# Design review: an antibody Fv against an Arcobacteraceae carrier domain

The antibody covers a largely helical face of a carrier domain-containing protein from Arcobacteraceae. Aromatic and aliphatic side chains make up much of this surface, with polar and acidic groups along its border.

Target sequence: MSEIIETINRILVEENAKPLKNENDLLIDSELDSFGYAILWIELNEEYKCFPVEYVNEIDYETYKLKDLIERIQNAS

Starting Fv: VH: QVHLVQSGAEVKEPGSSVTVSCKASGGTFRKSAVSWVRQAPGQGLEWMGGIMLFFDTVTSAQRFQGRVTFTADESTTTVYMDLSSLRSDDTAVYYCARGRYGIDFGSRGGFIIPLASWGQGTLVTVSS VL: EIVMTQSPATLSLSSGERATLSCRASRSVGTNLAWYQQKPGQAPRLLIYDASKLATGFSARFAGSGSGTEFTLTISSLQSEDSAIYYCQQPPGTESSTFGQGTKVEIK

Computed backbone of the complex, before any changes:
């Protein structure tokens, strides 16, 4: 399993949210709250440098999947 | 715990400029956002603008665009509001206020920052 | 820009009564609505965020509700220390922010 998924799920668990298992899982299936999402984006941006405010502002949480998150990180490396 | 200390009261002439400073301590400076809110005597609260420090993004209320500048100095954990072309109706108490980032689900994505911590206020008086 | 309209302008009630404060947004803000309490000579304090979540340091006598354009702050049993001006706000962030004009709550 990728180190990226492990990093994402560590942050989710620290924020008392549900880890995501399948790449087609929606990010909202984690049950993060508003502040939890902000922590996720800030921490991922510090780690990977690919989550600027203009990207985060355009996320459609009804359709955003774990694989979209992983692909963003992979394409930045 | 977050603590905000503002610079002292000022008396200014019409047409001049003022700088109010806001020194933050506690929490992580870069991971927060600071707004400026003013209150004229006997009046309500008026949001002027602010800075999202993590993203270096500045937003200003439309009525102040062209007259207000917000800056930050991370090395001193201080934010600044500069207001130019002062007039008598700029007489007010100016507050800095700081909050954590939340996500805005109710409109087009992005961040929203409830103002959890407030400075003590700075009275700026513009003589008539 | 969003206009936040509060009513009533002044609410004068006896100690122990239930206070109901209204805030209306000119367009939908979802649940992105905060309430602040301000006492004379003091800075405002964050009271409610995300429409209904109580900030640290406030009694459960305070409750926020609503979504979209209509919001309510309720104080279930007024105490003398609740005498203040209450402001609603769409908090700042990616978009600009606006405060309502305030509701003064006073104890008769």

Every structure here is modelled, and each effect on binding is a computed judgment of the interface, not a measurement. Numbering runs sequentially along each chain rather than following an antibody scheme. Antibody residues carry a VH or VL label, and unlabelled residues belong to the target.

In the starting model, CDR-H3 lies across the hydrophobic patch formed by Phe35, Tyr37, Ala38, Trp41, Ile42, Val56 and Tyr61, with VH Ile103 hydrogen bonded to Ser34. CDR-H1 and CDR-H2 cover the stretch from Ile42 to Val53, while VL reaches Phe35 and Asn57. This design is the first lead, and each variant is built on and compared with the current lead.

## 1. VH Pro114→Trp

For VH Pro114→Trp, the predicted direction of binding is upward. This CDR-H3 position rests against Phe35 both before and after the mutation. An indole offers an aromatic partner much more surface than proline does, which plausibly accounts for the gain.

Replacing proline may also let the loop settle differently. VH Phe111 picks up a contact with Ile42 and a backbone hydrogen bond to Asn57, while VL Thr94 loses its hydrogen bond to Asn57. The variant becomes the current lead.

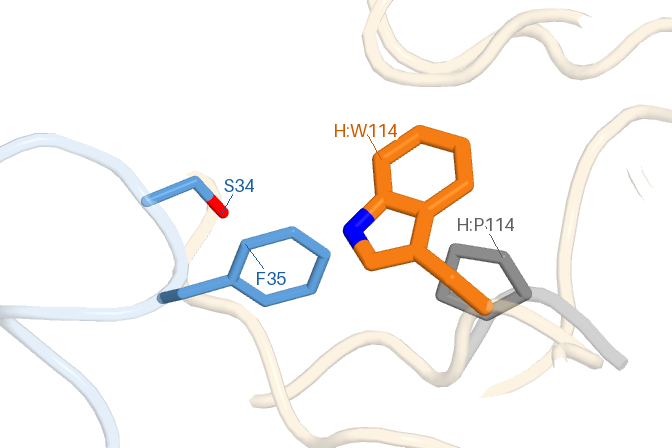
VH Pro114→Trp beside Ser34 and Phe35, with the old side chain in gray, the new one in orange and target residues in blue. The close-ups each come from a single predicted structure, whose polar contacts are dashed; the text goes by what most predictions agree on, which may be fewer bonds.

## 2. VH Phe54→Asn

The computed call for VH Phe54→Asn is that binding is sharply up. In the current lead, this CDR-H2 phenylalanine leans on Ile42 and Asn45, where the hydrophobic patch gives way to polar surface. Asparagine keeps the Ile42 contact, reaches Glu46, and hydrogen bonds to both Asn45 and Glu46. A compact, neutral amide probably suits this boundary better than a large ring.

Nearby, VH Met52 gains contact with Val53 and VH Phe55 with Ile42. The gain comes even though VH Lys31 loses its salt bridge to Glu46, VH Phe111 leaves Ile42, and VH Arg30 approaches the like-charged Lys49. The mutation is carried forward.

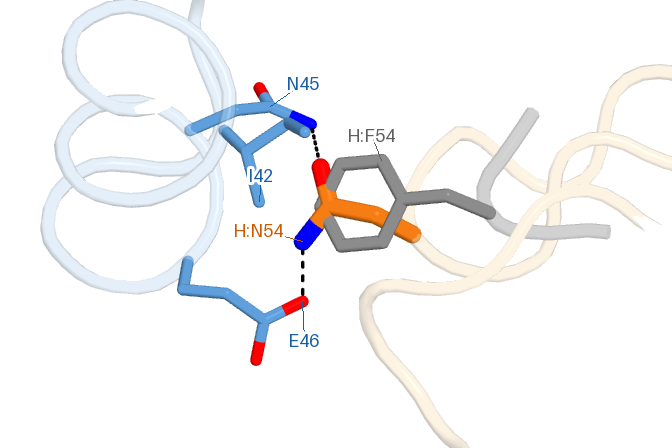
VH Phe54→Asn with Ile42, Asn45 and Glu46.

## 3. VH Tyr101→Phe/Gly110→Met/Phe111→Tyr

By the calculation, VH Tyr101→Phe/Gly110→Met/Phe111→Tyr appears to compromise binding severely. Of these CDR-H3 positions, VH 101 keeps its contact with Ile42, and methionine at VH 110 only grazes Asn57, much as glycine did. Tyrosine at VH 111 still meets Ala38, Val53 and Val56, but loses Trp41 and the backbone hydrogen bond to Asn57.

CDR-H2 also loosens, with VH Met52 leaving Val53 and VH Phe55 leaving Asn45. A hydroxyl may be awkward in the nonpolar seat of VH 111, or the loop may need its glycine, but this variant cannot separate the causes. The current lead stays.

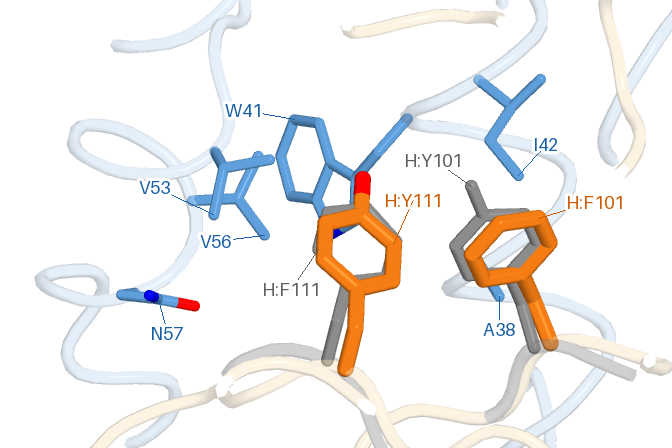
VH Phe111→Tyr and Tyr101→Phe with Ala38, Trp41, Ile42, Val53, Val56 and Asn57.

## 4. VH Asn54→Gly/Phe55→Met/Ile103→Asp

What VH Asn54→Gly/Phe55→Met/Ile103→Asp is predicted to do to binding is weaken it greatly. The model cannot place this variant reliably, so only the old contacts offer clues.

Glycine removes the amide that bonded to Asn45 and Glu46, and methionine replaces a ring lying against Ile42, Asn45, Pro52 and Val53. Aspartate puts a charge where VH Ile103 nestled among Tyr37, Ala38, Trp41 and Tyr61. Burying a carboxylate there should be costly, though its share of the loss is unknown. None of the mutations is kept.

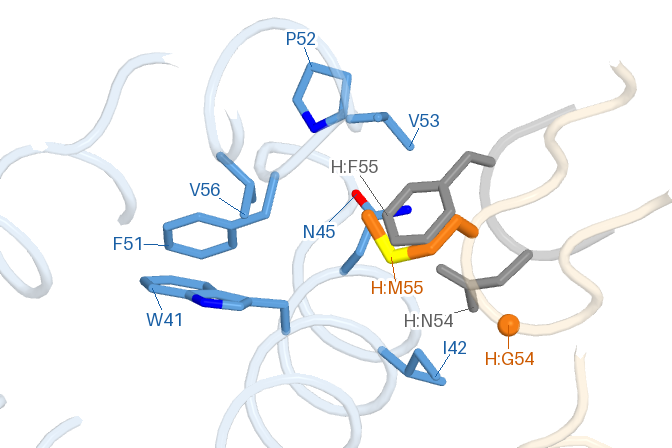
VH Phe55→Met and Asn54→Gly with Trp41, Ile42, Asn45, Pro52 and Val53.

## 5. VH Met52→Ser/Gly110→Asp/Phe111→Tyr

With VH Met52→Ser/Gly110→Asp/Phe111→Tyr, modelled binding heads steeply downward. Again, no dependable bound arrangement emerges. Serine shortens a side chain that touched Val53, aspartate adds charge near Val56 and Asn57, and tyrosine adds a hydroxyl to the ring seated among Ala38, Trp41, Val53 and Val56.

All of these make a largely nonpolar contact region more polar, which may explain the result. Tyrosine at VH 111 is shared with variant 3, but both times VH Gly110 is also replaced, so blame remains unassigned. The current lead is unchanged.

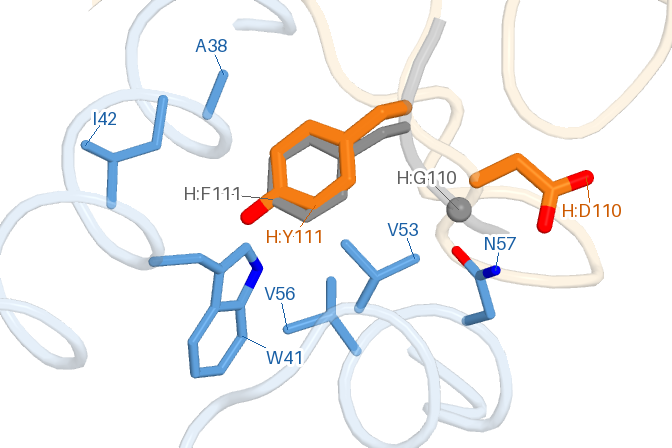
VH Phe111→Tyr and Gly110→Asp with Ala38, Trp41, Ile42, Val53, Val56 and Asn57.

## 6. VH Arg30→Ser

The prediction for VH Arg30→Ser is that binding is flat. This CDR-H1 arginine touches Glu46 and forms a salt bridge with it, but also sits near the positive Lys49. Serine gives up both the attraction and the repulsion, and merely brushes Glu46. The two effects may cancel, or both may count for little at the edge of the interface. Arginine is retained.

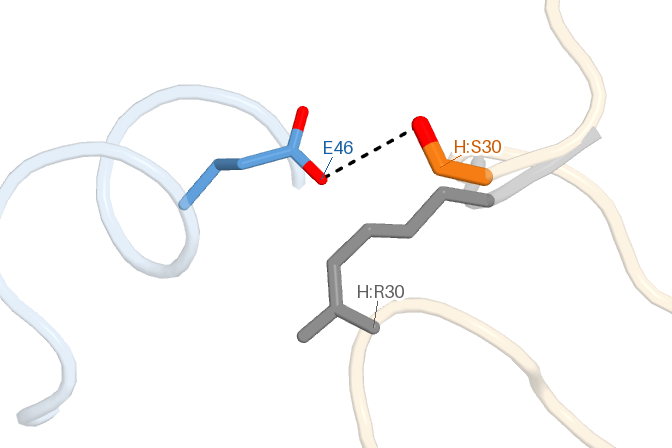
VH Arg30→Ser beside Glu46.

## 7. VH Phe55→Tyr/Thr57→Leu/Phe105→Leu

In the model, VH Phe55→Tyr/Thr57→Leu/Phe105→Leu appears to boost binding. Tyrosine at VH 55 stays against Pro52 and Val53 and trades contacts with Ile42 and Asn45 for a hydrogen bond to the backbone of Phe51. Also in CDR-H2, leucine at VH 57 settles onto Val53, which threonine scarcely reached. In CDR-H3, leucine at VH 105 preserves the contacts with Tyr37 and Tyr61.

VH Phe111 regains Ile42, and VH Arg30 moves away from Lys49. VH Asn54 loses its hydrogen bonds to Asn45 and Glu46, suggesting that those bonds are not essential. The new backbone bond and fuller cover of Val53 are plausible sources of the gain, but neither is isolated. All three mutations enter the current lead.

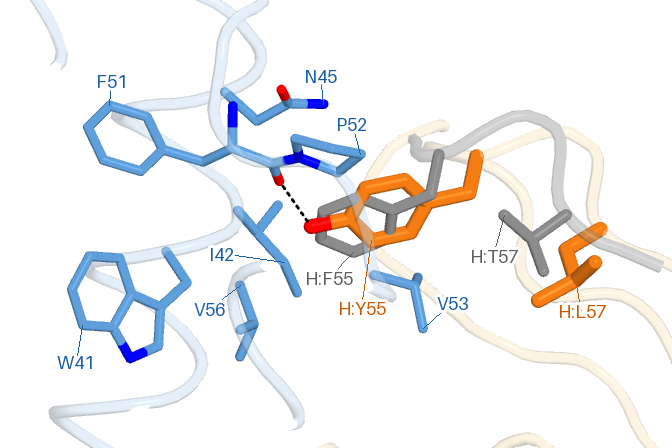
VH Phe55→Tyr and Thr57→Leu with Ile42, Asn45, Phe51, Pro52 and Val53.

## 8. VH Val34→Phe

VH Val34→Phe is expected to leave binding about as it is. Neither side chain at this CDR-H1 position makes lasting contact with the target, so the added hydrophobic surface has no partner there. VL Thr94 recovers its hydrogen bond to Asn57 without evident benefit. Valine stays.

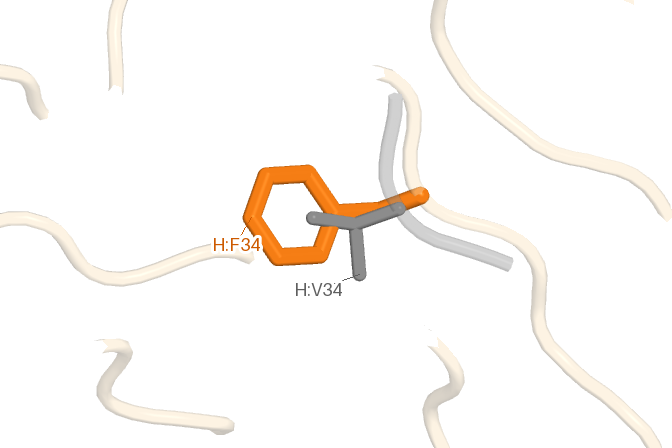
VH Val34→Phe, with no target residue near enough to be drawn.

## 9. VH Asn54→Lys

For VH Asn54→Lys, the computed direction of binding is strongly downward. Asparagine rests on Ile42 in the current lead, whereas lysine abandons it and lies against Glu46 without forming a salt bridge.

A neighbouring acid is thus no guarantee that a positive charge will help. The long, charged side chain probably fits this boundary less well than the short amide, although the contact change alone hardly explains so large a loss. Asparagine is kept.

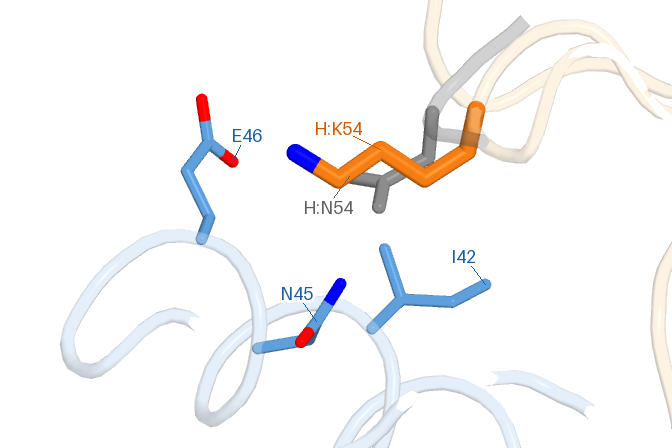
VH Asn54→Lys with Ile42, Asn45 and Glu46.

## 10. VH Gly102→Pro/Leu105→Lys and VL Tyr49→Asn

The modelled call for VH Gly102→Pro/Leu105→Lys with VL Tyr49→Asn is that binding is far down. The complex is too uncertain for new contacts to be read.

VH Gly102 skims Ser34, Phe35 and Ala38, and proline there could distort the backbone just before VH Ile103 bonds to Ser34. Lysine brings charge to the nonpolar contact with Tyr37 and Tyr61, while asparagine removes a framework ring from Phe35. Any of these could contribute, and the current lead stands.

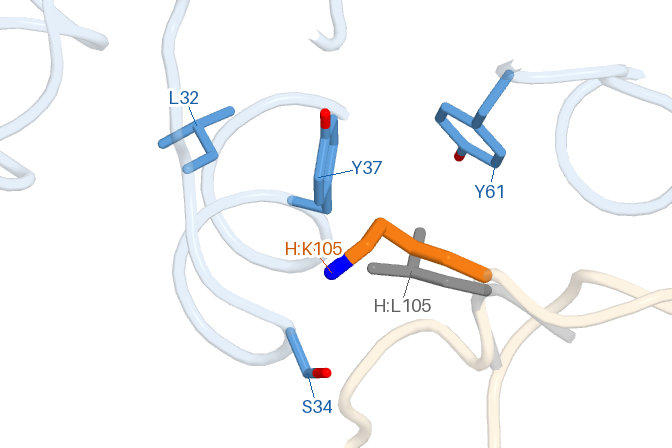
VH Leu105→Lys with Leu32, Ser34, Tyr37 and Tyr61.

## 11. VL Tyr49→Phe

By the prediction, VL Tyr49→Phe appears to be neutral. Both rings lie against Phe35, suggesting that this framework position works through its aromatic surface and has little need of the hydroxyl. The current lead keeps tyrosine.

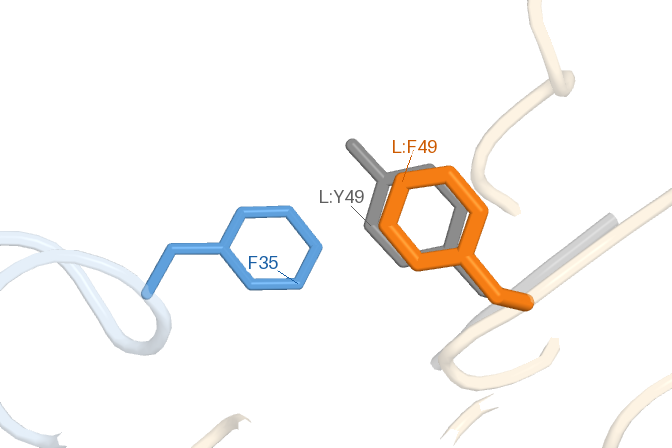
VL Tyr49→Phe beside Phe35.

## 12. VH Asn54→Phe/Leu105→Phe and VL Glu95→Asp

The computed effect of VH Asn54→Phe/Leu105→Phe with VL Glu95→Asp is to weaken binding. Both VH mutations restore starting residues, and both widen the footprint. VH Phe54 adds Asn45 and Glu46 to its Ile42 contact, and VH Phe105 adds Ile28 and Ser34 to Tyr37 and Tyr61. VL 95, in CDR-L3, stays clear of the target with either acid.

More contact need not mean a better fit. Variant 2 makes the ring at VH 54 the likeliest liability, though the other mutations may contribute. The variant is set aside.

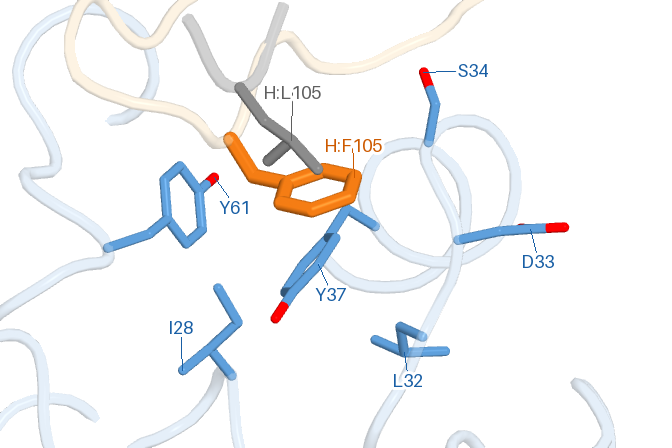
VH Leu105→Phe with Ile28, Leu32, Asp33, Ser34, Tyr37 and Tyr61.

## 13. VH Ile103→Val and VL Tyr49→Phe/Thr94→Asn

With VH Ile103→Val and VL Tyr49→Phe/Thr94→Asn, predicted binding shows no clear movement. Valine preserves the backbone hydrogen bonds to Ser34 and the contacts with Tyr37, Ala38 and Tyr61, but falls short of Trp41. VL Phe49 remains on Phe35, while VL 94 gives up Val53 for a glancing approach to Asn57.

Unless opposing effects cancel, a slightly smaller branched hydrophobe is tolerated at VH 103, and VL 94 matters little. Nothing is carried forward.

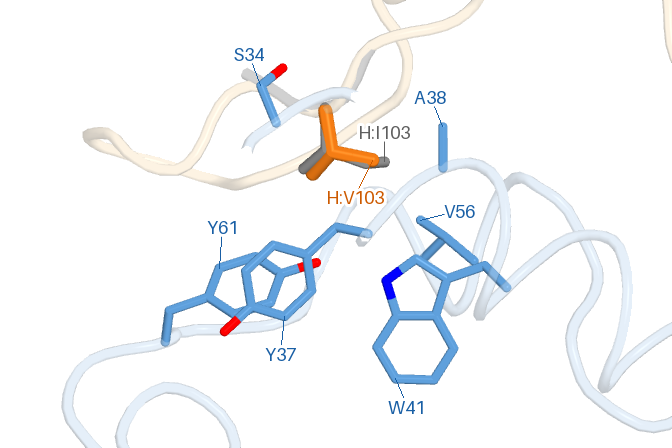
VH Ile103→Val with Ser34, Tyr37, Ala38, Trp41, Val56 and Tyr61.

## 14. VH Gly110→Tyr

The computational call for VH Gly110→Tyr is that binding is down. Glycine only skirts Val56 and Asn57, whereas tyrosine makes full contact with Asn57. New hydrogen bonds also link VH Asn54 to Glu46, VL Thr94 to Asn57, and the backbones of VH Gly109 and Ile59.

These added contacts do not explain the loss. Glycine may permit a loop shape that residues with side chains adopt less easily, which would also fit variants 3 and 5. Glycine stays.

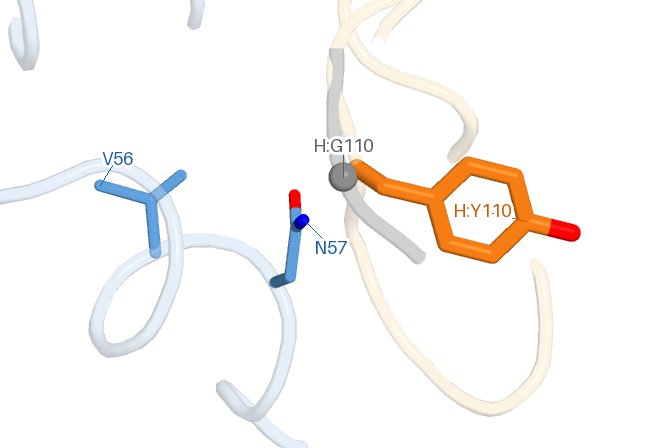
VH Gly110→Tyr beside Val56 and Asn57.

## 15. VH Asn54→Asp/Gly110→Val/Phe111→Leu

According to the model, VH Asn54→Asp/Gly110→Val/Phe111→Leu appears to compromise binding heavily. Aspartate keeps the Ile42 contact but sets a negative charge near Glu46. Valine at VH 110 presses against Asn57. Leucine at VH 111 holds Ala38 and Val53 and gains a backbone hydrogen bond to Asn57, but loses Ile42 and Val56. VH Tyr55 also loses its bond to Phe51.

Charge repulsion, a stiffer loop and thinner hydrophobic cover are all credible causes that cannot be separated here. The current lead is retained.

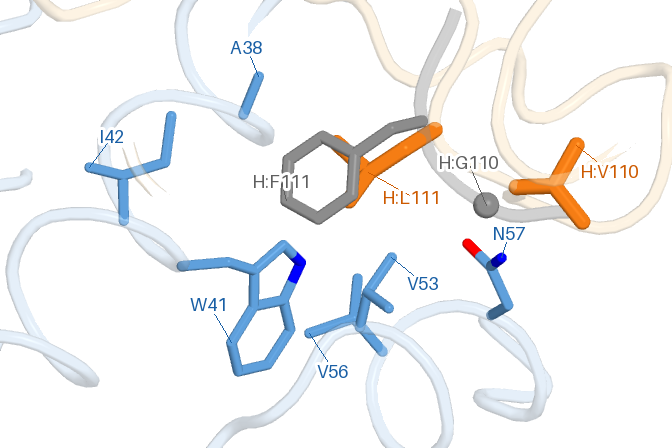
VH Phe111→Leu and Gly110→Val with Ala38, Trp41, Ile42, Val53, Val56 and Asn57.

## The final design

The best design overall is variant 7, which carries VH Phe54→Asn/Phe55→Tyr/Thr57→Leu/Phe105→Leu/Pro114→Trp and an unchanged VL. It is predicted to bind far better than the starting Fv, and its interface is modelled with confidence.

Final Fv: VH: QVHLVQSGAEVKEPGSSVTVSCKASGGTFRKSAVSWVRQAPGQGLEWMGGIMLNYDLVTSAQRFQGRVTFTADESTTTVYMDLSSLRSDDTAVYYCARGRYGIDLGSRGGFIIWLASWGQGTLVTVSS VL: EIVMTQSPATLSLSSGERATLSCRASRSVGTNLAWYQQKPGQAPRLLIYDASKLATGFSARFAGSGSGTEFTLTISSLQSEDSAIYYCQQPPGTESSTFGQGTKVEIK

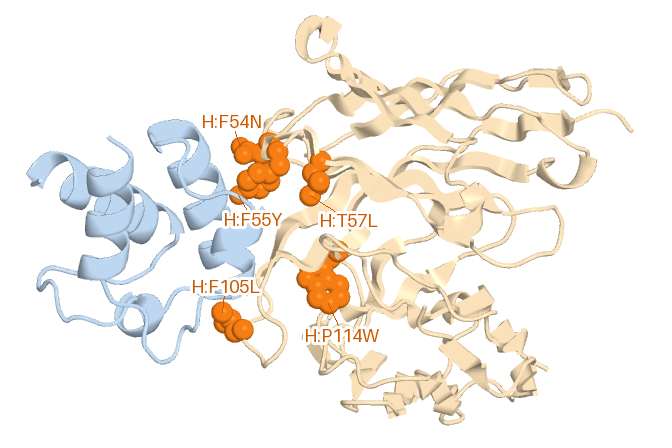
The whole final complex, with the target in pale blue, the Fv in pale orange and side chains that differ from the start as orange spheres.

## What this target wants

The predictions favor a nonpolar CDR-H3 surface over the central patch. VH 103 suits isoleucine, and apparently valine, with its backbone bonded to Ser34. VH Leu105 covers Tyr37 and Tyr61, VH Tyr101 meets Ile42, and VH Phe111 spans Ala38, Ile42, Val53 and Val56. Around Phe35, the models favor tryptophan at VH 114, alongside VH Arg100 and either tyrosine or phenylalanine at VL 49.

In CDR-H2, the clearest predicted preference is for small, neutral asparagine at VH 54. Tyrosine at VH 55, bonded to the Phe51 backbone, and leucine at VH 57, against Val53, are supported as a set with VH Leu105.

The predictions argue against lysine or phenylalanine at VH 54 and against replacing VH Gly110. Aspartate at VH 54, charge at VH 103 or 105, proline at VH 102 and substitutes for VH Phe111 also look risky, although that evidence comes only from combined mutations. The changes tried at VH 30 and VH 34 offer no computed gain, and extra contacts or hydrogen bonds alone are a poor guide to predicted binding on this surface.